# Tuning a minibinder against a Sua5 family protein

A phenylalanine on one helix of the target lies against the binder, amid a mix of nonpolar and charged residues. The target is a Sua5 family C-terminal domain-containing protein from Clostridium sp., and the binder is a 69-residue helical minibinder. All structures and binding effects here, however believable, are computed rather than measured.

Target sequence: QDKQLRPNAPGMKYIHYAPNASLKIIKGDLNKTIEKINEMVQNYIDAEKKVGIIATDETINNYKKGEVVSIGSRKDLNTIAHNLFYVLRTFDEKNVDLILSEAFEEKDMGVAIMNRLKKSAGYDIINLD

Starting binder: SEEEEAIEVLEEAIEMLQSGKASAEEIKEKIEKLKKAIKIVKEKGINKNLLEDLKDTLIMFTFILKSMQ

Predicted starting complex, target first:
């Protein structure tokens, strides 16, 4: 029944924190990002898929469809760092088919935040620029 | 094992991060544990993904501590 190996050596067991659903990062100008995410959400809903959205306090109201969760404020990346792993786990409970995420500036704390997000996405990034 | 201990340190750090309630003293203590775990994992060369996760988590804690001072 168990198709996966049980841990039997150091280094084989550790798995990144990642949601069950596929995660895609939409990177670019924020307004273009919001527009692209809204377009993709509608396409997936039309295909009867349940879509999660990782947004921020500043952008959450720009998304009227999908399961939208704020990860914190772009004005205070500490809030995003605090919520990062919780938000990723939240979508497991919502049983979404895929997750679309905004991206963050890769400066200071943002480097670590984006590193974690990219690993969770398997480096599936759509660059708009 | 040393890898299992480092994973436990990482998991504790992530849980502390998610709580949003840790004191500066608790954050300083976890930073030191993260540094120790990084040294051990790096010396043993046993799990690059774990090493990267520990380093990223250390960076997050370092900036959070800075914001509290």
């Amino acid at each position: 029944q168990d198709k996966q190996l049980r841990p039997n050596a150091p280094g084989m067991k550790y798995i990144h924190y990642a949601p069950n659903a596929s995660l895609k990062i939409i990177k670019g100008d924020l307004n273009k990002t919001i527009e692209k995410i809204n377009e993709m959400v509608q396409n997936y809903i039309d295909a009867e898929k349940k879509v999660g959205i990782i947004a921020t306090d500043e952008t959450i109201n720009n998304y009227k469809k999908g399961e939208v969760v704020s990860i914190g404020s772009r004005k205070d990346l500490n809030t995003i760092a605090h919520n990062l792993f919780y938000v990723l786990r939240t979508f497991d409970e919502k049983n979404v088919d895929l997750i679309l995420s905004e991206a963050f500036e890769e400066k200071d704390m943002g480097v670590a935040i984006m590193n974690r997000l990219k690993k969770s996405a398997g480096y599936d990034i759509i660059n708009l620029d | 094992s040393e890898e299992e201990e480092a994973i436990e340190v990482l998991e504790e750090a992530i849980e502390m991060l998610q709580s949003g309630k840790a004191s500066a003293e608790e954050i300083k203590e976890k930073i030191e544990k993260l540094k120790k775990a990084i040294k051990i994992v790096k010396e043993k060369g046993i799990n690059k993904n774990l090493l990267e996760d520990l380093k990223d988590t250390l960076i997050m804690f370092t900036f959070i501590l800075k914001s509290m001072q």

Every swap is made in the parent, the best binder so far.

## Trial 1: I7T, L10V

I7 and L10 both rest against target Y14. What happens when they shrink to threonine and valine?

Result: The design ranks lower. Neither keeps a steady contact, probably because the shorter side chains cannot reach the ring.

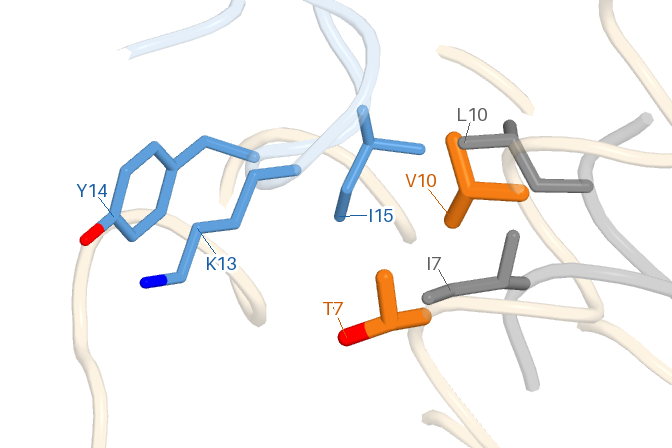
I7T and L10V (old side chains gray, new orange) with target K13, Y14 and I15 (blue). In every panel, a dashed line is a polar contact in that particular model; the text counts only contacts that most of the models share.

## Trial 2: I14V, F63E

I14 touches target Y17 and F85, and F63 covers target D108 and M109. How do valine and glutamate compare?

Result: The pair is expected to hurt. Both keep their partners, but E63 brings negative charge near target D108, suggesting repulsion.

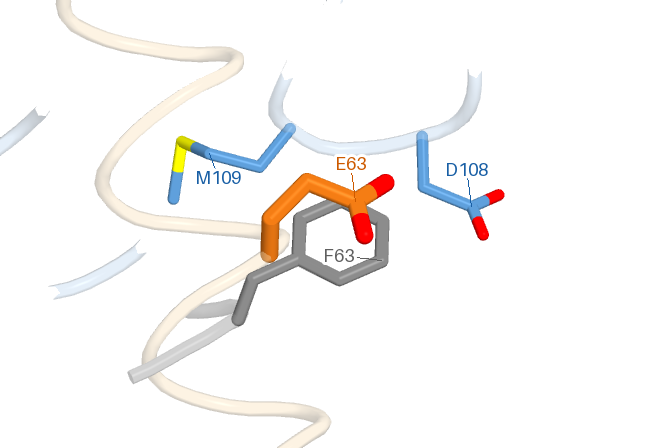
F63E with target D108 and M109.

## Trial 3: L17R, M60S

L17 meets target A81, H82 and F85, while M60 sits among target A81, M109, A112 and I113. What do arginine and serine do here?

Result: The design is predicted to bind far worse. It cannot be placed reliably on the target, perhaps because polar groups suit this largely nonpolar patch poorly.

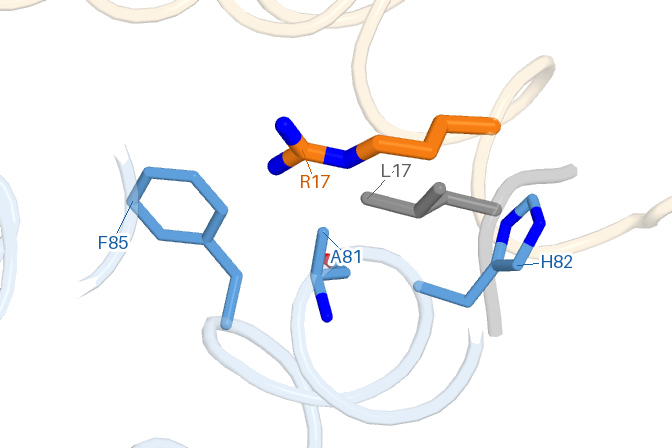
L17R with target A81, H82 and F85.

## Trial 4: L17V, F63Q

L17 lies against target A81, H82 and F85, and F63 against target D108 and M109. How do valine and glutamine fare?

Result: This is expected to be a weaker binder. Q63 keeps both neighbours, but V17 retains only a backbone hydrogen bond to target H82. Lost packing is a likely cost.

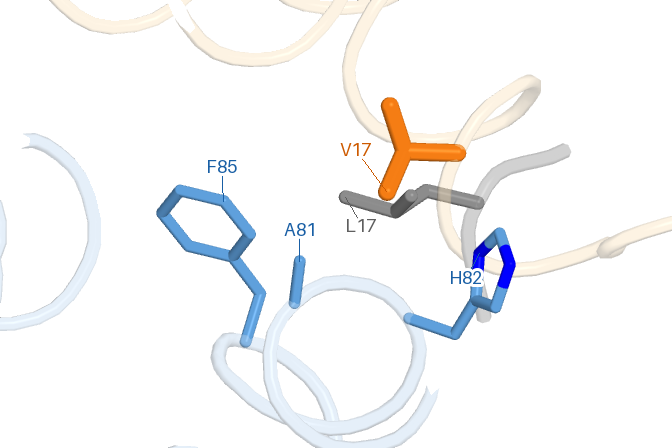
L17V with target A81, H82 and F85.

## Trial 5: L10D, G20P

L10 leans on target Y14, and loop residue G20 grazes target H82. What follows from aspartate and proline?

Result: The design ranks higher and becomes the parent. D10 hydrogen-bonds to target Y17 and forms a salt bridge with target R116, while P20 has no steady contact. The charge pairing plausibly helps, though neither swap is tested alone.

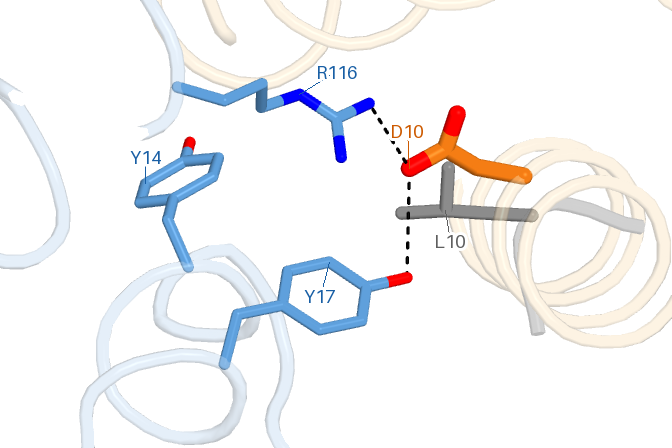
L10D with target Y14, Y17 and R116.

## Trial 6: N47D, I64L

Loop residue N47 brushes target Y14, and I64 skims target N78, H82 and M109. Do aspartate and leucine matter?

Result: Together they are predicted to be deleterious. Their light contacts persist and binder M60 leaves target A81, which offers little explanation.

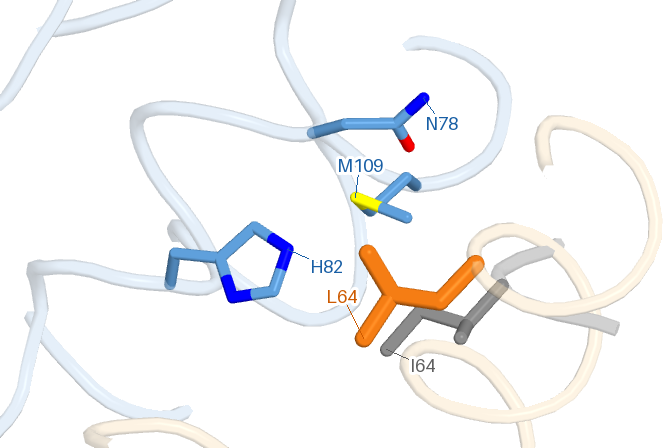
I64L with target N78, H82 and M109.

## Trial 7: I14F, E15A, E52A

I14 contacts target Y17 and F85, while E15 and E52 pair with target R89 and K119, respectively. What do phenylalanine and two alanines bring?

Result: The design ranks far lower. F14 trades target Y17 for R116, and both salt bridges vanish. Added bulk, lost charge or both may be responsible.

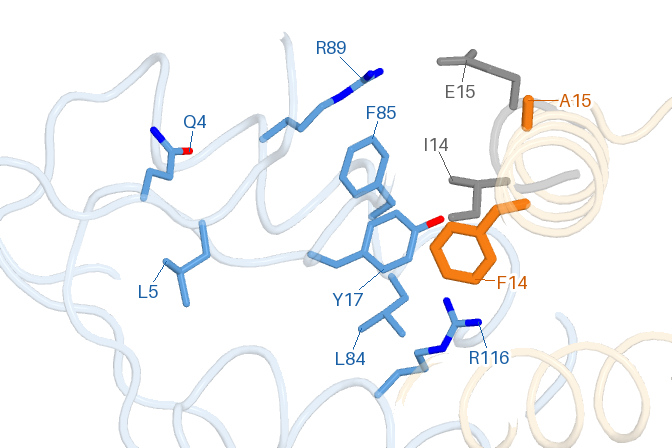
I14F and E15A with target Y17, F85, R89 and R116.

## Trial 8: L17F, L50F

L17 contacts target H82 and F85, and L50 grazes target Y14. What if both become phenylalanine?

Result: A much weaker binder is expected. No reliable bound arrangement emerges, so crowding by the larger rings is only a guess.

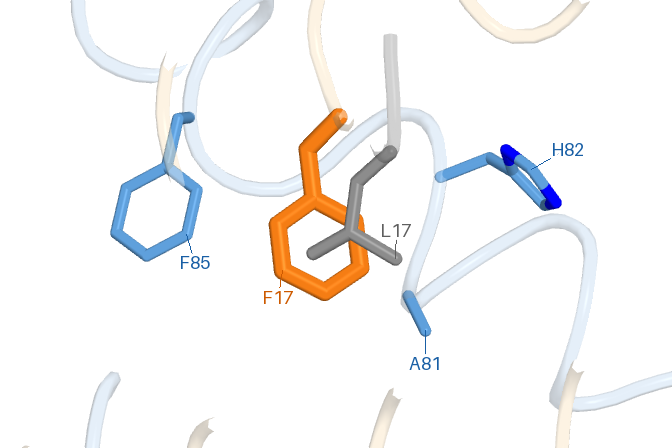
L17F with target A81, H82 and F85.

## Trial 9: I7R, E11N, L50P

I7 brushes target K13, E11 rests on it, and L50 skims target Y14. How do arginine, asparagine and proline perform?

Result: The design is predicted to bind worse. R7 and P50 make no steady contact, and N11 only grazes target I15 and Y17. Proline may also disturb the binder's third helix.

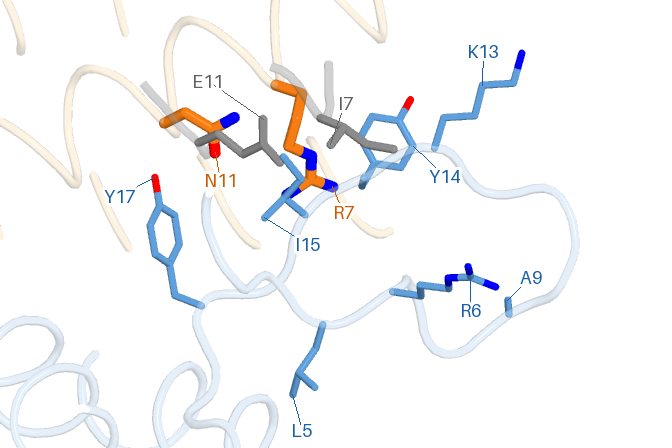
E11N and I7R with target K13, Y14, I15 and Y17.

## Trial 10: S19N, K35Q, N47D

S19 and K35 have no steady target contact, and N47 lightly touches target Y14. What comes of asparagine, glutamine and aspartate?

Result: The set is predicted to be beneficial and is carried forward. D47 grazes target K13 and Y14, the binder shifts, and its D56 gains packing with target R116 and a salt bridge to K119. The effect may be indirect, and no single swap can be credited.

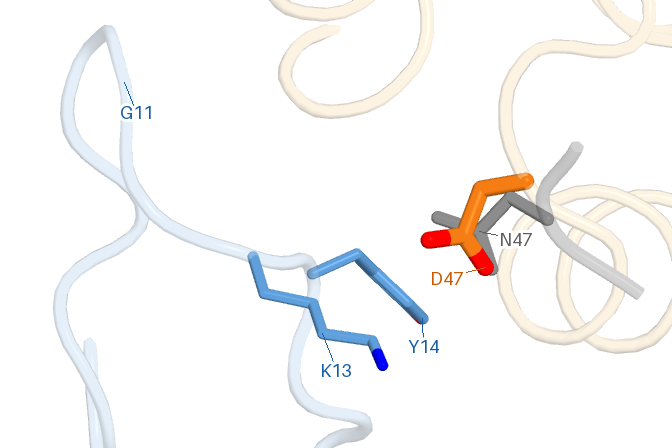
N47D with target G11, K13 and Y14.

## Trial 11: D47S, D53E

D47 skims target K13 and Y14. D53 hydrogen-bonds to target Y14 and pairs with target R116 and K119. How do serine and glutamate compare?

Result: They are expected to hurt. S47 has no steady contact, and E53 loses target Y14 and the R116 salt bridge. Glutamate's extra length probably misplaces the charge.

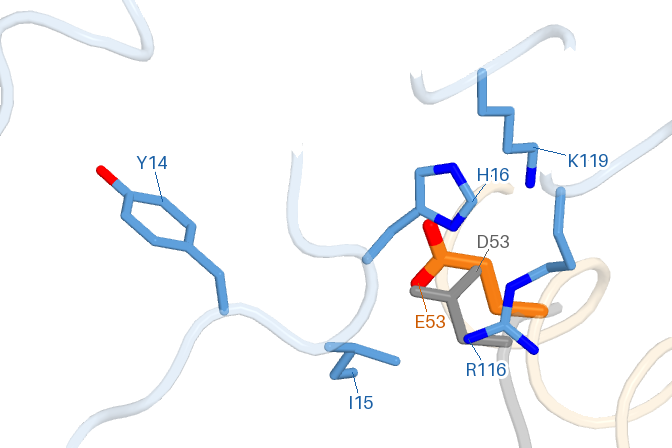
D53E with target Y14, R116 and K119.

## Trial 12: E15K, L17Q, Q18A

E15 pairs with target R89, L17 contacts target H82 and F85, and Q18 lies on target Y86. What do lysine, glutamine and alanine change?

Result: The design ranks much lower. Q17 keeps both neighbours and hydrogen-bonds to the target's A81 backbone, but K15 and A18 make only glancing contacts. Replacing an acid with a base beside target R89 likely contributes.

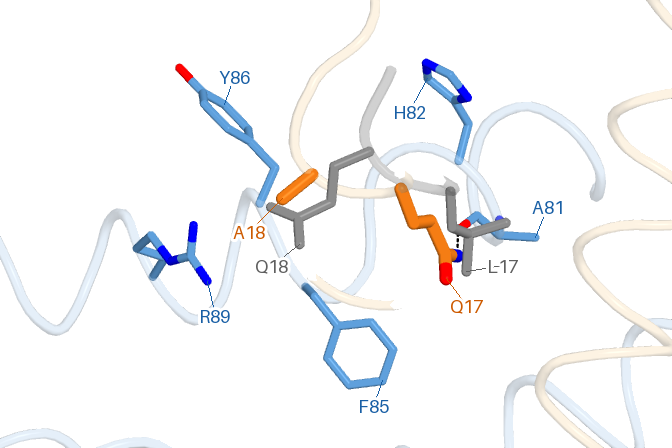
L17Q and Q18A with target A81, H82, F85, Y86 and R89.

## Trial 13: E3K, F63L

E3 brushes target Y14, and F63 covers target D108 and M109. What happens with lysine and leucine?

Result: Binding is predicted to be worse. K3 has no steady contact, and L63 trades target D108 for N78 while keeping M109. A broad ring may cover this surface better.

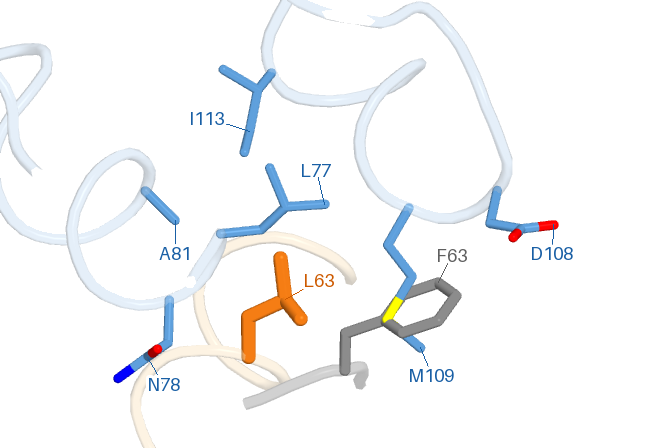
F63L with target N78, D108 and M109.

## Trial 14: Q18S, D56I

Q18 touches target Y86. D56 sits against target A112, N115 and R116, hydrogen-bonding to N115 and pairing with K119. How do serine and isoleucine fare?

Result: The pair is predicted to be strongly deleterious. S18 leaves target Y86 and hydrogen-bonds to R89. I56 keeps the packing but loses both polar bonds, a probable cost.

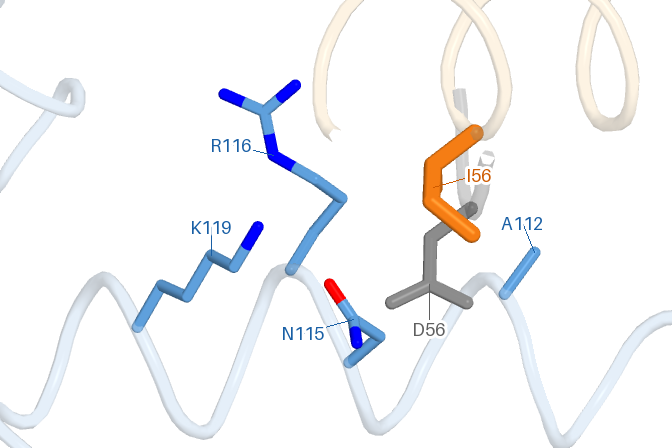
D56I with target A112, N115, R116 and K119.

## Trial 15: E11F, E15D, D53E

E11 has no steady contact, E15 pairs with target R89, and D53 engages target Y14, R116 and K119. What do phenylalanine and two exchanged acids do?

Result: They are expected to hurt greatly. F11 reaches target H16, but neither D15 nor E53 forms a salt bridge. An acid's length seems to matter along with its charge.

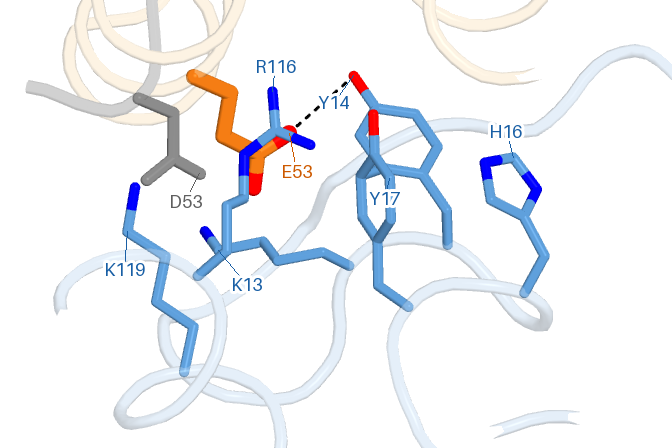
D53E with target Y14, Y17, R116 and K119.

## Trial 16: Q18E, T57M

Q18 rests on target Y86, and T57 hydrogen-bonds to target R116. What do glutamate and methionine bring?

Result: The design is predicted to bind far better and becomes the parent. E18 hydrogen-bonds to the target's Y86 backbone and takes over the R89 salt bridge from binder E15. M57 lies against target F85 and R116. Both the polar bonds and the added packing may contribute.

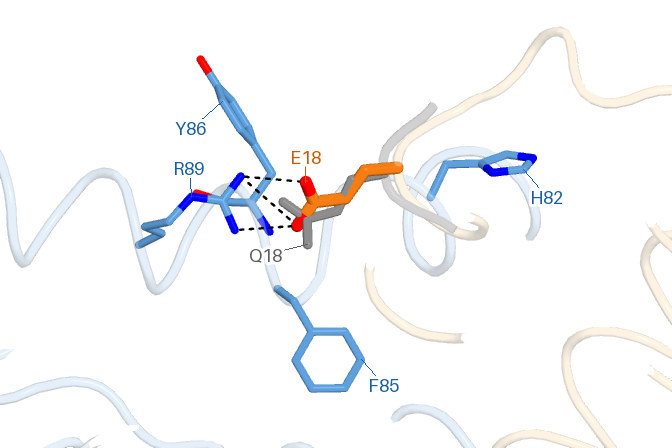
Q18E with target H82, F85, Y86 and R89.

## What the target wants

The best design comes from trial 16 and ranks far higher than the start. It carries L10D, Q18E, S19N, G20P, K35Q, N47D and T57M.

Final binder: SEEEEAIEVDEEAIEMLENPKASAEEIKEKIEKLQKAIKIVKEKGIDKNLLEDLKDMLIMFTFILKSMQ

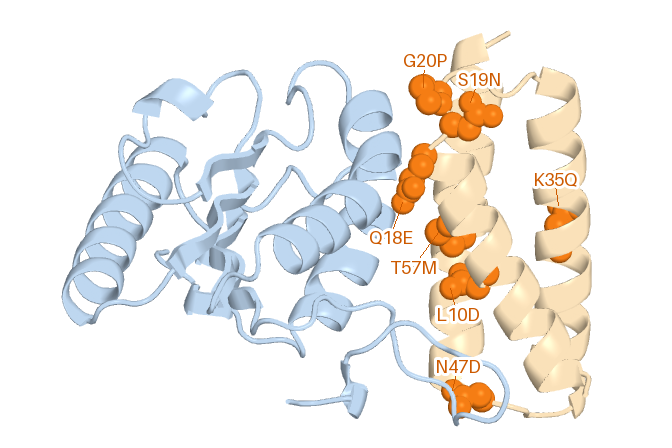
The final complex, with the target pale blue, the binder pale orange and changed side chains as orange spheres.

The predictions favor acids facing the target's basic residues: binder D10 and D53 at R116, binder E52, D53 and D56 at K119, and binder E18 at R89. They also favor nonpolar side chains of fitting size: binder I14, L17 and M57 around target F85, M60 against target A112 and I113, and F63 over target M109.

They disfavor lengthening binder D53, removing the charge at 56, leaving target R89 without an acid, replacing binder L17 with smaller, bulkier or polar residues, and placing an acid beside target D108. Because every trial combines swaps, each preference remains an inference.